# Shaping a minibinder for a Parabacteroides cupin

A lone histidine sits among the largely hydrophobic side chains of this site on the target, a cupin domain-containing protein from Parabacteroides. The starting design, an 83-residue minibinder, pairs its first strand with a target strand and lays its first helix beside that histidine.

Target sequence: MKEKQGLSKVEIKRVVIPQSGKAEYHLHPCSVVGHVVSGTLSFHVEGEKAQLLTGGEVFYEPKNKPILHFDNASDSEFLVFIAYYLIEECEDLIVLLPEK

Starting design: QFELYLSLNSDEDISPLDLALILSEVVAQVLGLDDDERSAVGEVTAESLDGEYVYRATSYFYRDDDDPNVWFVRLEIYREELR

Predicted complex (target, then binder):
């Protein structure tokens, strides 16, 4: 987390992904934690097991780890989640990755 | 969307996932404050994901003097075993 005289900055975003929507292949230069508000998140951090998360469940996107997918797993409901960007000396919150 | 400047005091390391649970409660409290409130004190309680602990915190909120979208939050956190 970014510090300011013993304080850490957290940026907070509420995000909506429409039915069957998919995030682009990406990573975060600062770690992100968050939770699902409603809907179903299909979530996979490189090197970890894929997860399927619903309302109230939490997720962790470790800094500089590729996120292989971060998708709305439903074709009928919106996915709503809240992301907490744990700010450190990062200039960008998200970096899009080229396909392998 | 808004910004928090967070001071976190805990004797125990808090996993990223447990931190997400605590932060969700902190944000809910900030969003519940009236528009003219500039400071508040609250309590946060969150059960750890593995079911072994309860995190309890006193939360101290105050709004930045210059930017109404910025809050400063101090958390005094301890954990107790569930038994």
């Amino acid at each position: 987390m970014k510090e300011k005289q013993g304080l850490s900055k957290v940026e907070i975003k509420r995000v909506v992904i429409p039915q069957s929507g998919k995030a682009e292949y990406h990573l975060h230069p600062c770690s992100v934690v968050g939770h699902v508000v409603s809907g179903t998140l299909s979530f996979h951090v490189e090197g970890e097991k894929a997860q399927l998360l619903t309302g109230g469940e939490v997720f962790y996107e470790p800094k500089n780890k590729p996120i292989l997918h971060f998708d709305n797993a439903s074709d009928s409901e919106f996915l709503v989640f809240i992301a907490y960007y744990l700010i450190e000396e990062c200039e960008d919150l998200i970096v899009l990755l080229p396909e392998k | 969307q808004f910004e928090l400047y967070l001071s976190l005091n805990s004797d125990e390391d808090i996993s990223p996932l447990d931190l997400a649970l605590i932060l969700s409660e902190v944000v809910a409290q900030v969003l519940g404050l009236d528009d003219d409130e500039r400071s508040a004190v609250g309590e946060v309680t969150a059960e750890s994901l593995d079911g072994e602990y309860v995190y309890r915190a006193t939360s101290y909120f105050y709004r930045d003097d210059d930017d109404p979208n910025v809050w400063f939050v101090r958390l005094e956190i301890y954990r107790e075993e569930l038994r």

All structures and binding changes here are computed predictions, not measurements. Each mutant edits the working design, the best binder so far, and is compared with it.

## Mutant 1

Does Q1M+L23A improve predicted binding, or is it a liability?

Result: It's a severe liability in the prediction. Binder Gln1 originally touches target Lys13, while Leu23 in the binder helix rests against target Tyr84. Alanine may be too short to cover that ring, but the mutant cannot be placed reliably and neither edit is isolated.

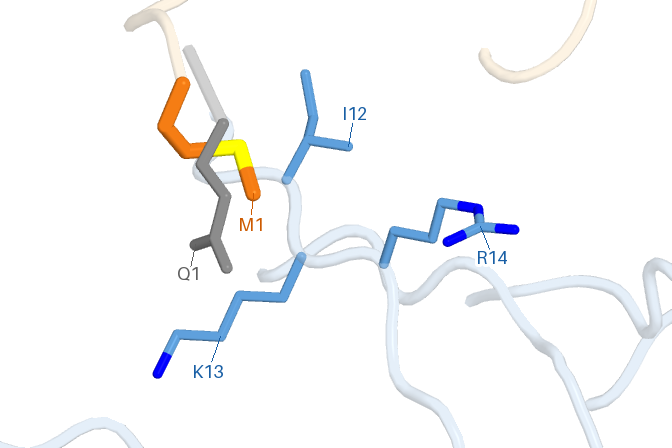
Q1M, with the old side chain gray, the new one orange, and target Ile12, Lys13 and Arg14 blue. Here and below, any dashes link polar atoms that lie close in one sampled model; the text follows the consensus of the predictions, so the two can differ.

## Mutant 2

Is S7R+P16M predicted to gain affinity?

Result: No, predicted affinity falls sharply. Before the edits, binder strand residue Ser7 grazes target Gly6 and Leu7, and binder helix residue Pro16 meets target Tyr60. The longer replacements may fit poorly, though no dependable structure shows how.

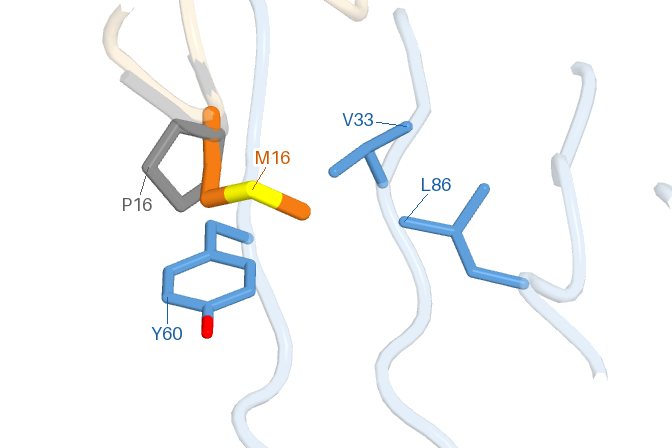
P16M near target Val33, Tyr60 and Leu86.

## Mutant 3

How would you characterise the binding outcome of Y78E?

Result: Greatly impaired predicted binding. Binder Tyr78, in the fourth strand, has no lasting target contact, and the mutant's placement is uncertain, so contacts offer no explanation. Trading a ring for a charge might destabilise the binder's fold.

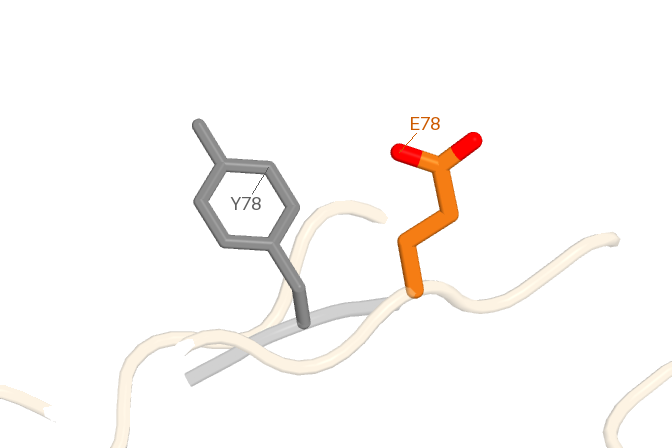
Y78E, with no target residue close enough to draw.

## Mutant 4

Does L4Y+L17A help or hinder binding?

Result: It badly hinders modelled binding. In the working design, binder Leu4 pairs with the backbone of target Val10 and touches target Ile12, while binder Leu17 reaches from the helix to target Val58, Phe59 and Tyr60. Tyrosine could crowd the first spot and alanine underfill the second, but the new arrangement is unresolved.

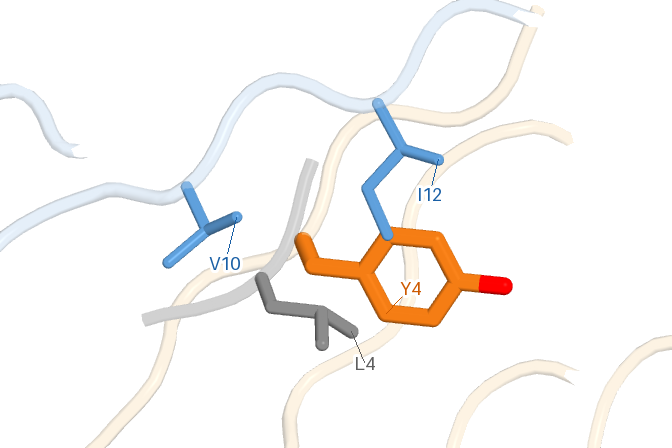
L4Y beside target Val10 and Ile12.

## Mutant 5

Is F2M a gain-of-affinity edit?

Result: Yes, predicted affinity improves, and F2M joins the working design. Binder Phe2 already leans on target Ile12; methionine keeps that contact and adds a backbone hydrogen bond to it. The more flexible side chain may let the strands pair further along their edges.

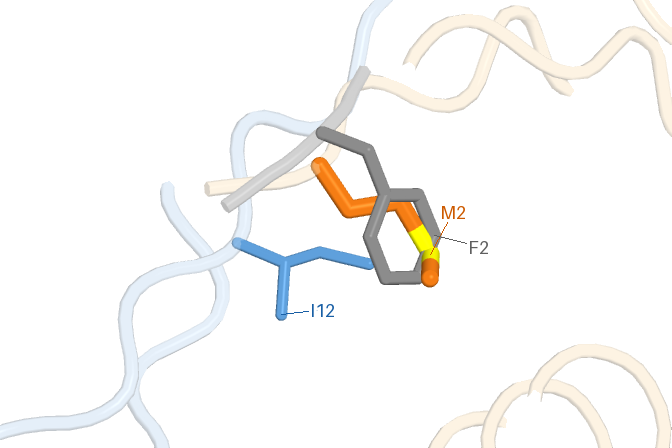
F2M beside target Ile12.

## Mutant 6

What is the binding outcome of L17N+R74K?

Result: Much weaker predicted binding, with no trustworthy placement. Binder Arg74, in the fourth strand, only brushes target Glu3, whereas binder Leu17 covers target Val58, Phe59 and Tyr60. A polar amide on that hydrophobic patch seems the likelier problem, although the edits come together.

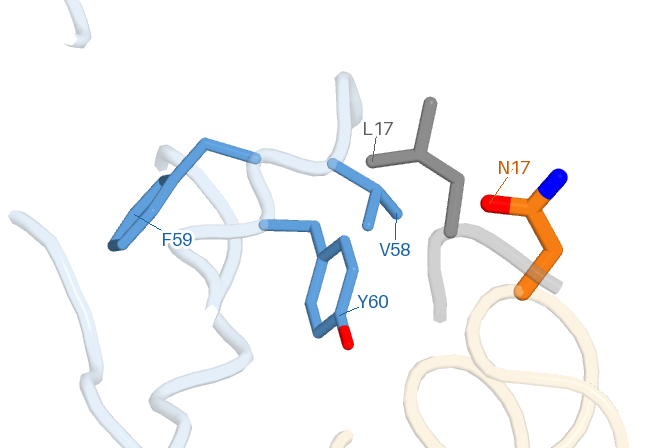
L17N near target Val58, Phe59 and Tyr60.

## Mutant 7

Does L17D+S24F improve binding, or is it a liability?

Result: It's a major predicted liability. Aspartate would bring a charge to the patch that binder Leu17 covers, which is usually costly. Phenylalanine also adds bulk where binder Ser24 meets target His35. The mutant finds no convincing position, and the effects cannot be separated.

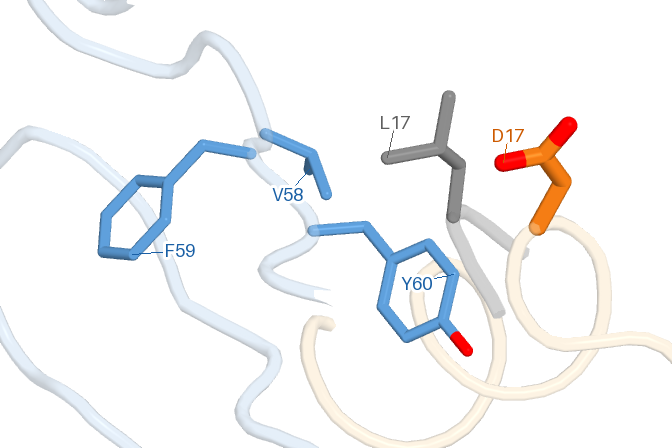
L17D near target Val58, Phe59 and Tyr60.

## Mutant 8

Does L6A raise affinity?

Result: No, it reduces predicted affinity. Binder residue 6 keeps its backbone hydrogen bond to target Ser8 but no longer reaches target Val10, and binder Leu19 loses touch with target Leu86. Strand pairing apparently benefits from side-chain packing alongside it.

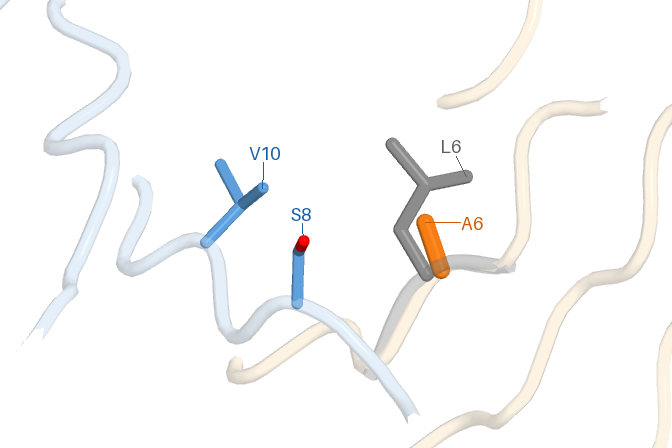
L6A beside target Ser8 and Val10.

## Mutant 9

How does binding fare with L6F+Y62F?

Result: Predicted binding is heavily impaired. Binder Phe6 retains leucine's backbone bond to target Ser8 and its contact with target Val10. Binder residue 62, in the third strand, has no persistent target contact before or after. The contacts leave this loss unexplained.

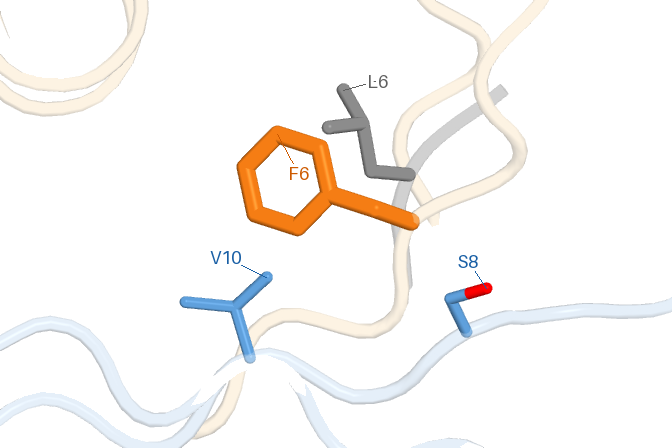
L6F beside target Ser8 and Val10.

## Mutant 10

Is L21F+F72H an asset or a liability for binding?

Result: It's predicted to be a serious liability. Beforehand, binder helix residue Leu21 touches target Val58, and binder Phe72, in the fourth strand, lies against target Lys4 and Leu7. Extra bulk at the first position or polarity at the second could be responsible; the mutant complex is too uncertain to tell.

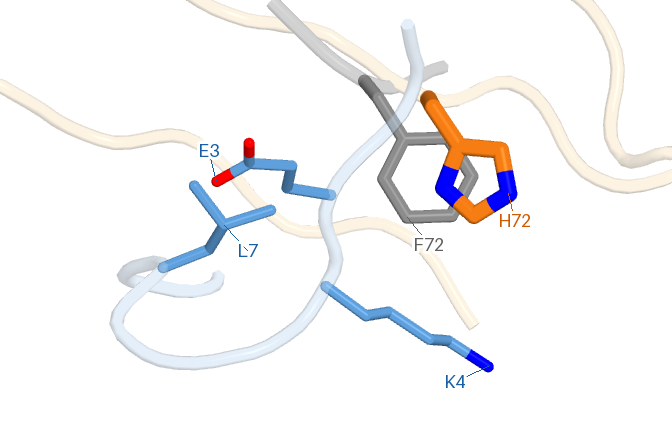
F72H laid onto the earlier design's pose, near target Glu3, Lys4 and Leu7.

## Mutant 11

Is L17V a gain-of-affinity edit?

Result: No, computed affinity drops. Binder Val17 still meets target Val58 but gives up target Phe59 and Tyr60. Since valine is hydrophobic too, this single edit suggests that leucine's reach matters, and perhaps its greater preference for helices.

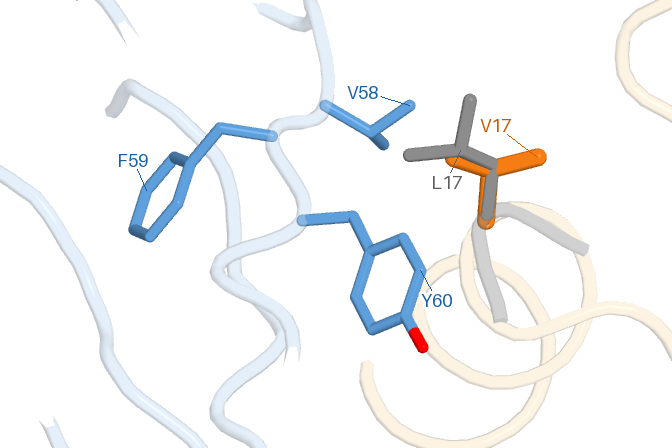
L17V near target Val58, Phe59 and Tyr60.

## Mutant 12

How would you characterise the binding outcome of S24H+V27Y?

Result: Improved predicted binding, and both helix edits are carried forward. Binder His24 keeps serine's contact with target His35 and adds a hydrogen bond. Where binder Val27 touches only target Tyr84, tyrosine also spans target Ile12 and Ile82. The larger side chains plausibly fill spare room, though neither earns the credit alone.

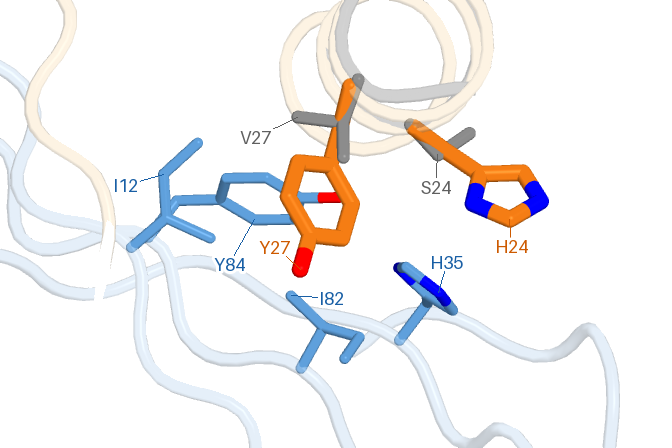
S24H+V27Y among target Ile12, His35, Ile82 and Tyr84.

## Mutant 13

Does Y5H+A20Q help or hinder binding?

Result: It greatly hinders predicted binding. Binder His5 keeps target Lys9 but loses tyrosine's contacts with target Lys4 and Leu7. Binder Gln20 retains alanine's neighbours, target Val33 and Val58, reaches target Gly34 and Tyr84, and hydrogen-bonds to target His35. Meanwhile, binder Glu3 loses its salt bridge to target Lys9, and binder Leu21 leaves target Val58. The new contacts may come at the expense of overall fit.

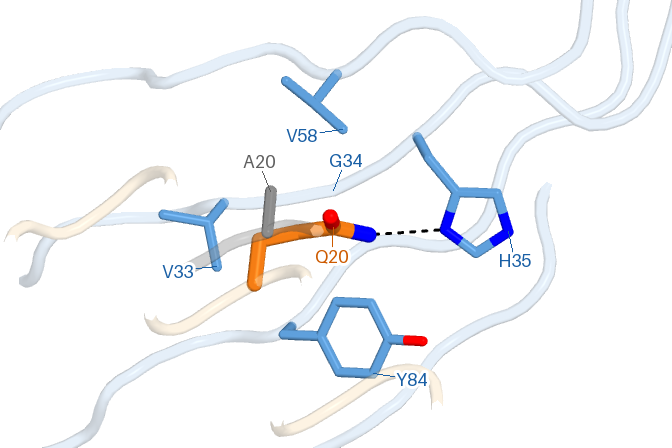
A20Q among target Val33, Gly34, His35, Val58 and Tyr84.

## Mutant 14

Does M2R+L4E bring a gain in affinity?

Result: No, predicted affinity plunges. Binder residues 2 and 4 lose their backbone bonds to target Ile12 and Val10, and the binder shifts. Its Arg2 has no stable partner, and its Glu4 merely skims target Leu7. Charges seem ill suited to the hydrophobic surface around target Ile12.

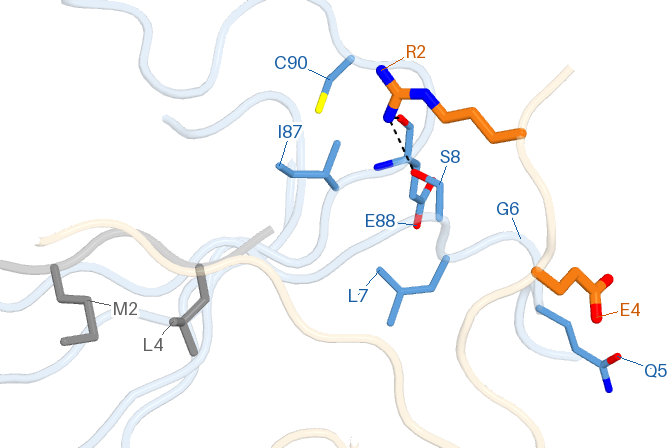
M2R+L4E, with the old binder laid onto the new pose, near target Gln5, Gly6, Leu7, Ser8, Ile87, Glu88 and Cys90.

## Mutant 15

What is the binding outcome of L4D+Y5L?

Result: Severely impaired modelled binding. The binder moves, and both edited residues hydrogen-bond to target Ser8 in place of their old contacts. Binder Asp4 ends up near the like-charged target Glu88, while binder Asn69 replaces binder Met2 in pairing with target Ile12. As in mutant 14, a charge at binder position 4 may upset strand alignment, though it is not tested alone.

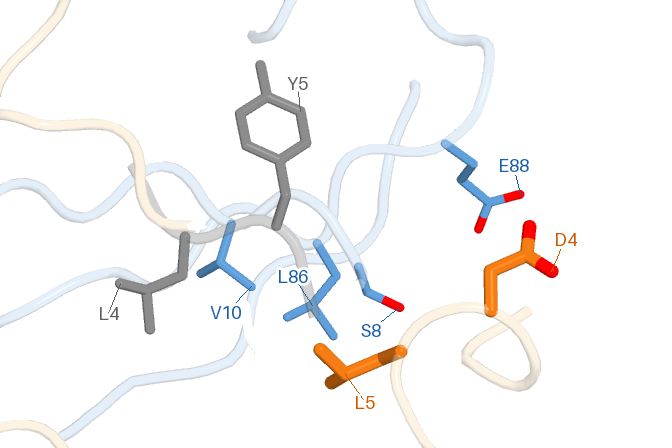
L4D+Y5L, with the old binder laid onto the new pose, near target Ser8, Val10, Leu86 and Glu88.

## Mutant 16

Does E3P+S7F improve binding, or is it a liability?

Result: It's a predicted liability. Binder Phe7 settles more fully than serine against target Gly6 and Leu7, but binder Pro3 forfeits the salt bridge to target Lys9 and makes only glancing contact. Binder His24 also loses its hydrogen bond. Proline generally suits strands poorly, making it the likelier cause.

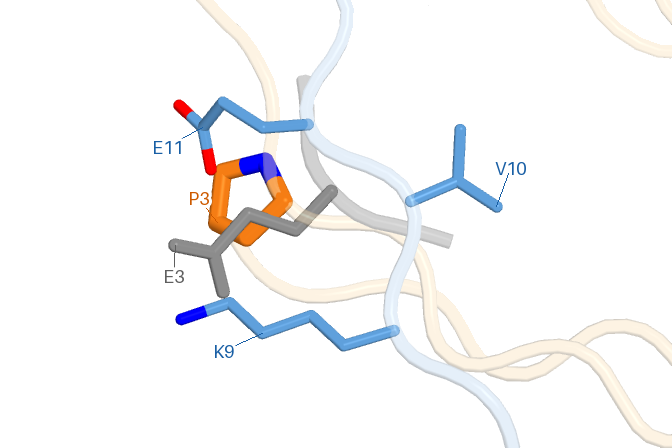
E3P beside target Lys9, Val10 and Glu11.

## Mutant 17

Is Q1S+E3I a gain-of-affinity pair?

Result: Yes, predicted affinity rises, and both edits enter the working design. Binder Ser1 trades glutamine's contact with target Lys13 for a hydrogen bond to target Glu11. Binder Ile3 lies across target Lys9 and Glu11, giving up the salt bridge to the former but removing a like charge beside the latter. Together, these gains may outweigh the lost bridge and the hydrogen bond from binder His24, which also disappears.

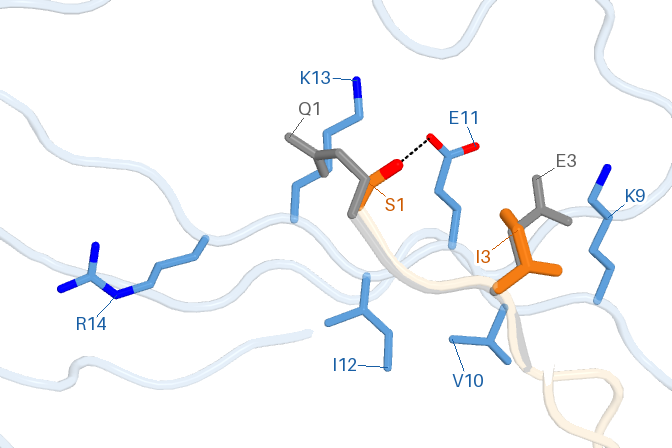
Q1S+E3I along target Lys9 through Arg14.

## Mutant 18

How does binding fare with H24M?

Result: Essentially unchanged predicted binding, so the working design keeps His24. Methionine rests against target His35 as histidine does, suggesting that this contact does not require a ring.

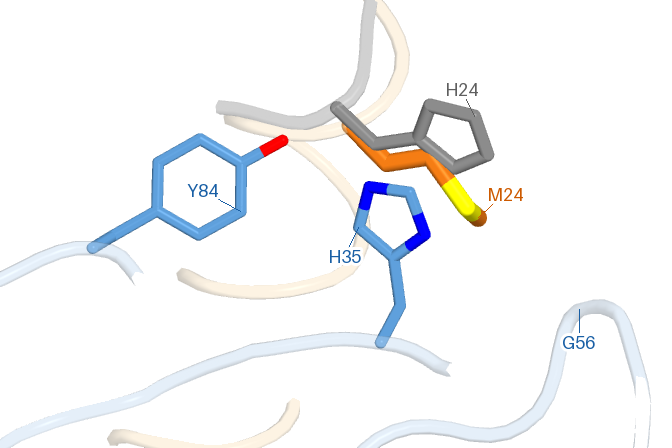
H24M near target His35, Gly56 and Tyr84.

## Mutant 19

Does M2V improve binding, or is it a liability?

Result: Neither; it's about neutral in the prediction, and binder Met2 stays. Valine preserves both the backbone bond and the side-chain contact with target Ile12, so a smaller aliphatic residue appears sufficient. Binder Leu19 parts from target Leu86 at no evident cost.

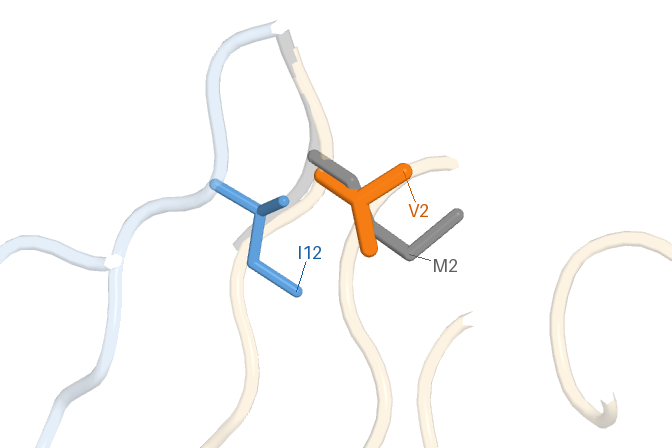
M2V beside target Ile12.

## What does this target want from a binder?

The best design is mutant 17, which carries Q1S+F2M+E3I+S24H+V27Y. It is predicted to bind far better than the starting design, with a confidently modelled interface.

Final design: SMILYLSLNSDEDISPLDLALILHEVYAQVLGLDDDERSAVGEVTAESLDGEYVYRATSYFYRDDDDPNVWFVRLEIYREELR

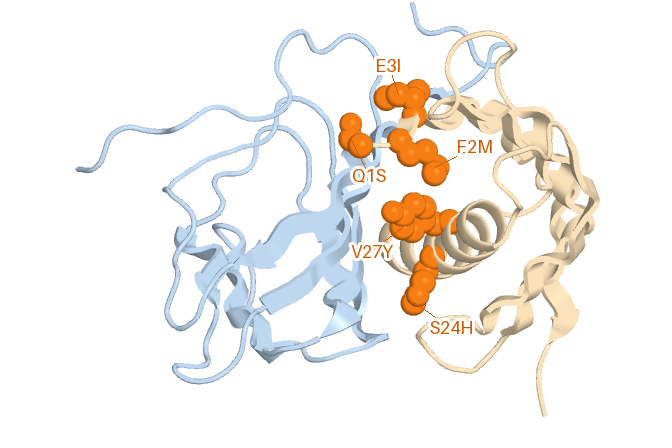
The final complex, with the target pale blue, the binder pale orange, and side chains that differ from the start as orange spheres.

The predictions favor a binder strand whose positions 2, 4 and 6 pair with target Ile12, Val10 and Ser8 and carry aliphatic side chains: methionine or valine at 2, and leucine at 4 and 6. Binder Tyr5 and Phe72 cover target Leu7, while binder Ser1 and Ile3 together suit the charged stretch at target Lys9 and Glu11.

On the binder helix, they favor Leu17 for its reach across target Val58, Phe59 and Tyr60, with Pro16, a small Ala20, Leu21 and Leu23 retained. Binder Tyr27 spans target Ile12, Ile82 and Tyr84, accompanied by histidine or methionine at binder position 24 against target His35.

They disfavor shortening binder Leu6 or Leu17, or replacing binder Tyr78 with glutamate, even though it lies outside the interface. Paired edits also warn, less directly, against charges at binder positions 2 and 4, proline at 3 and polar residues at 17.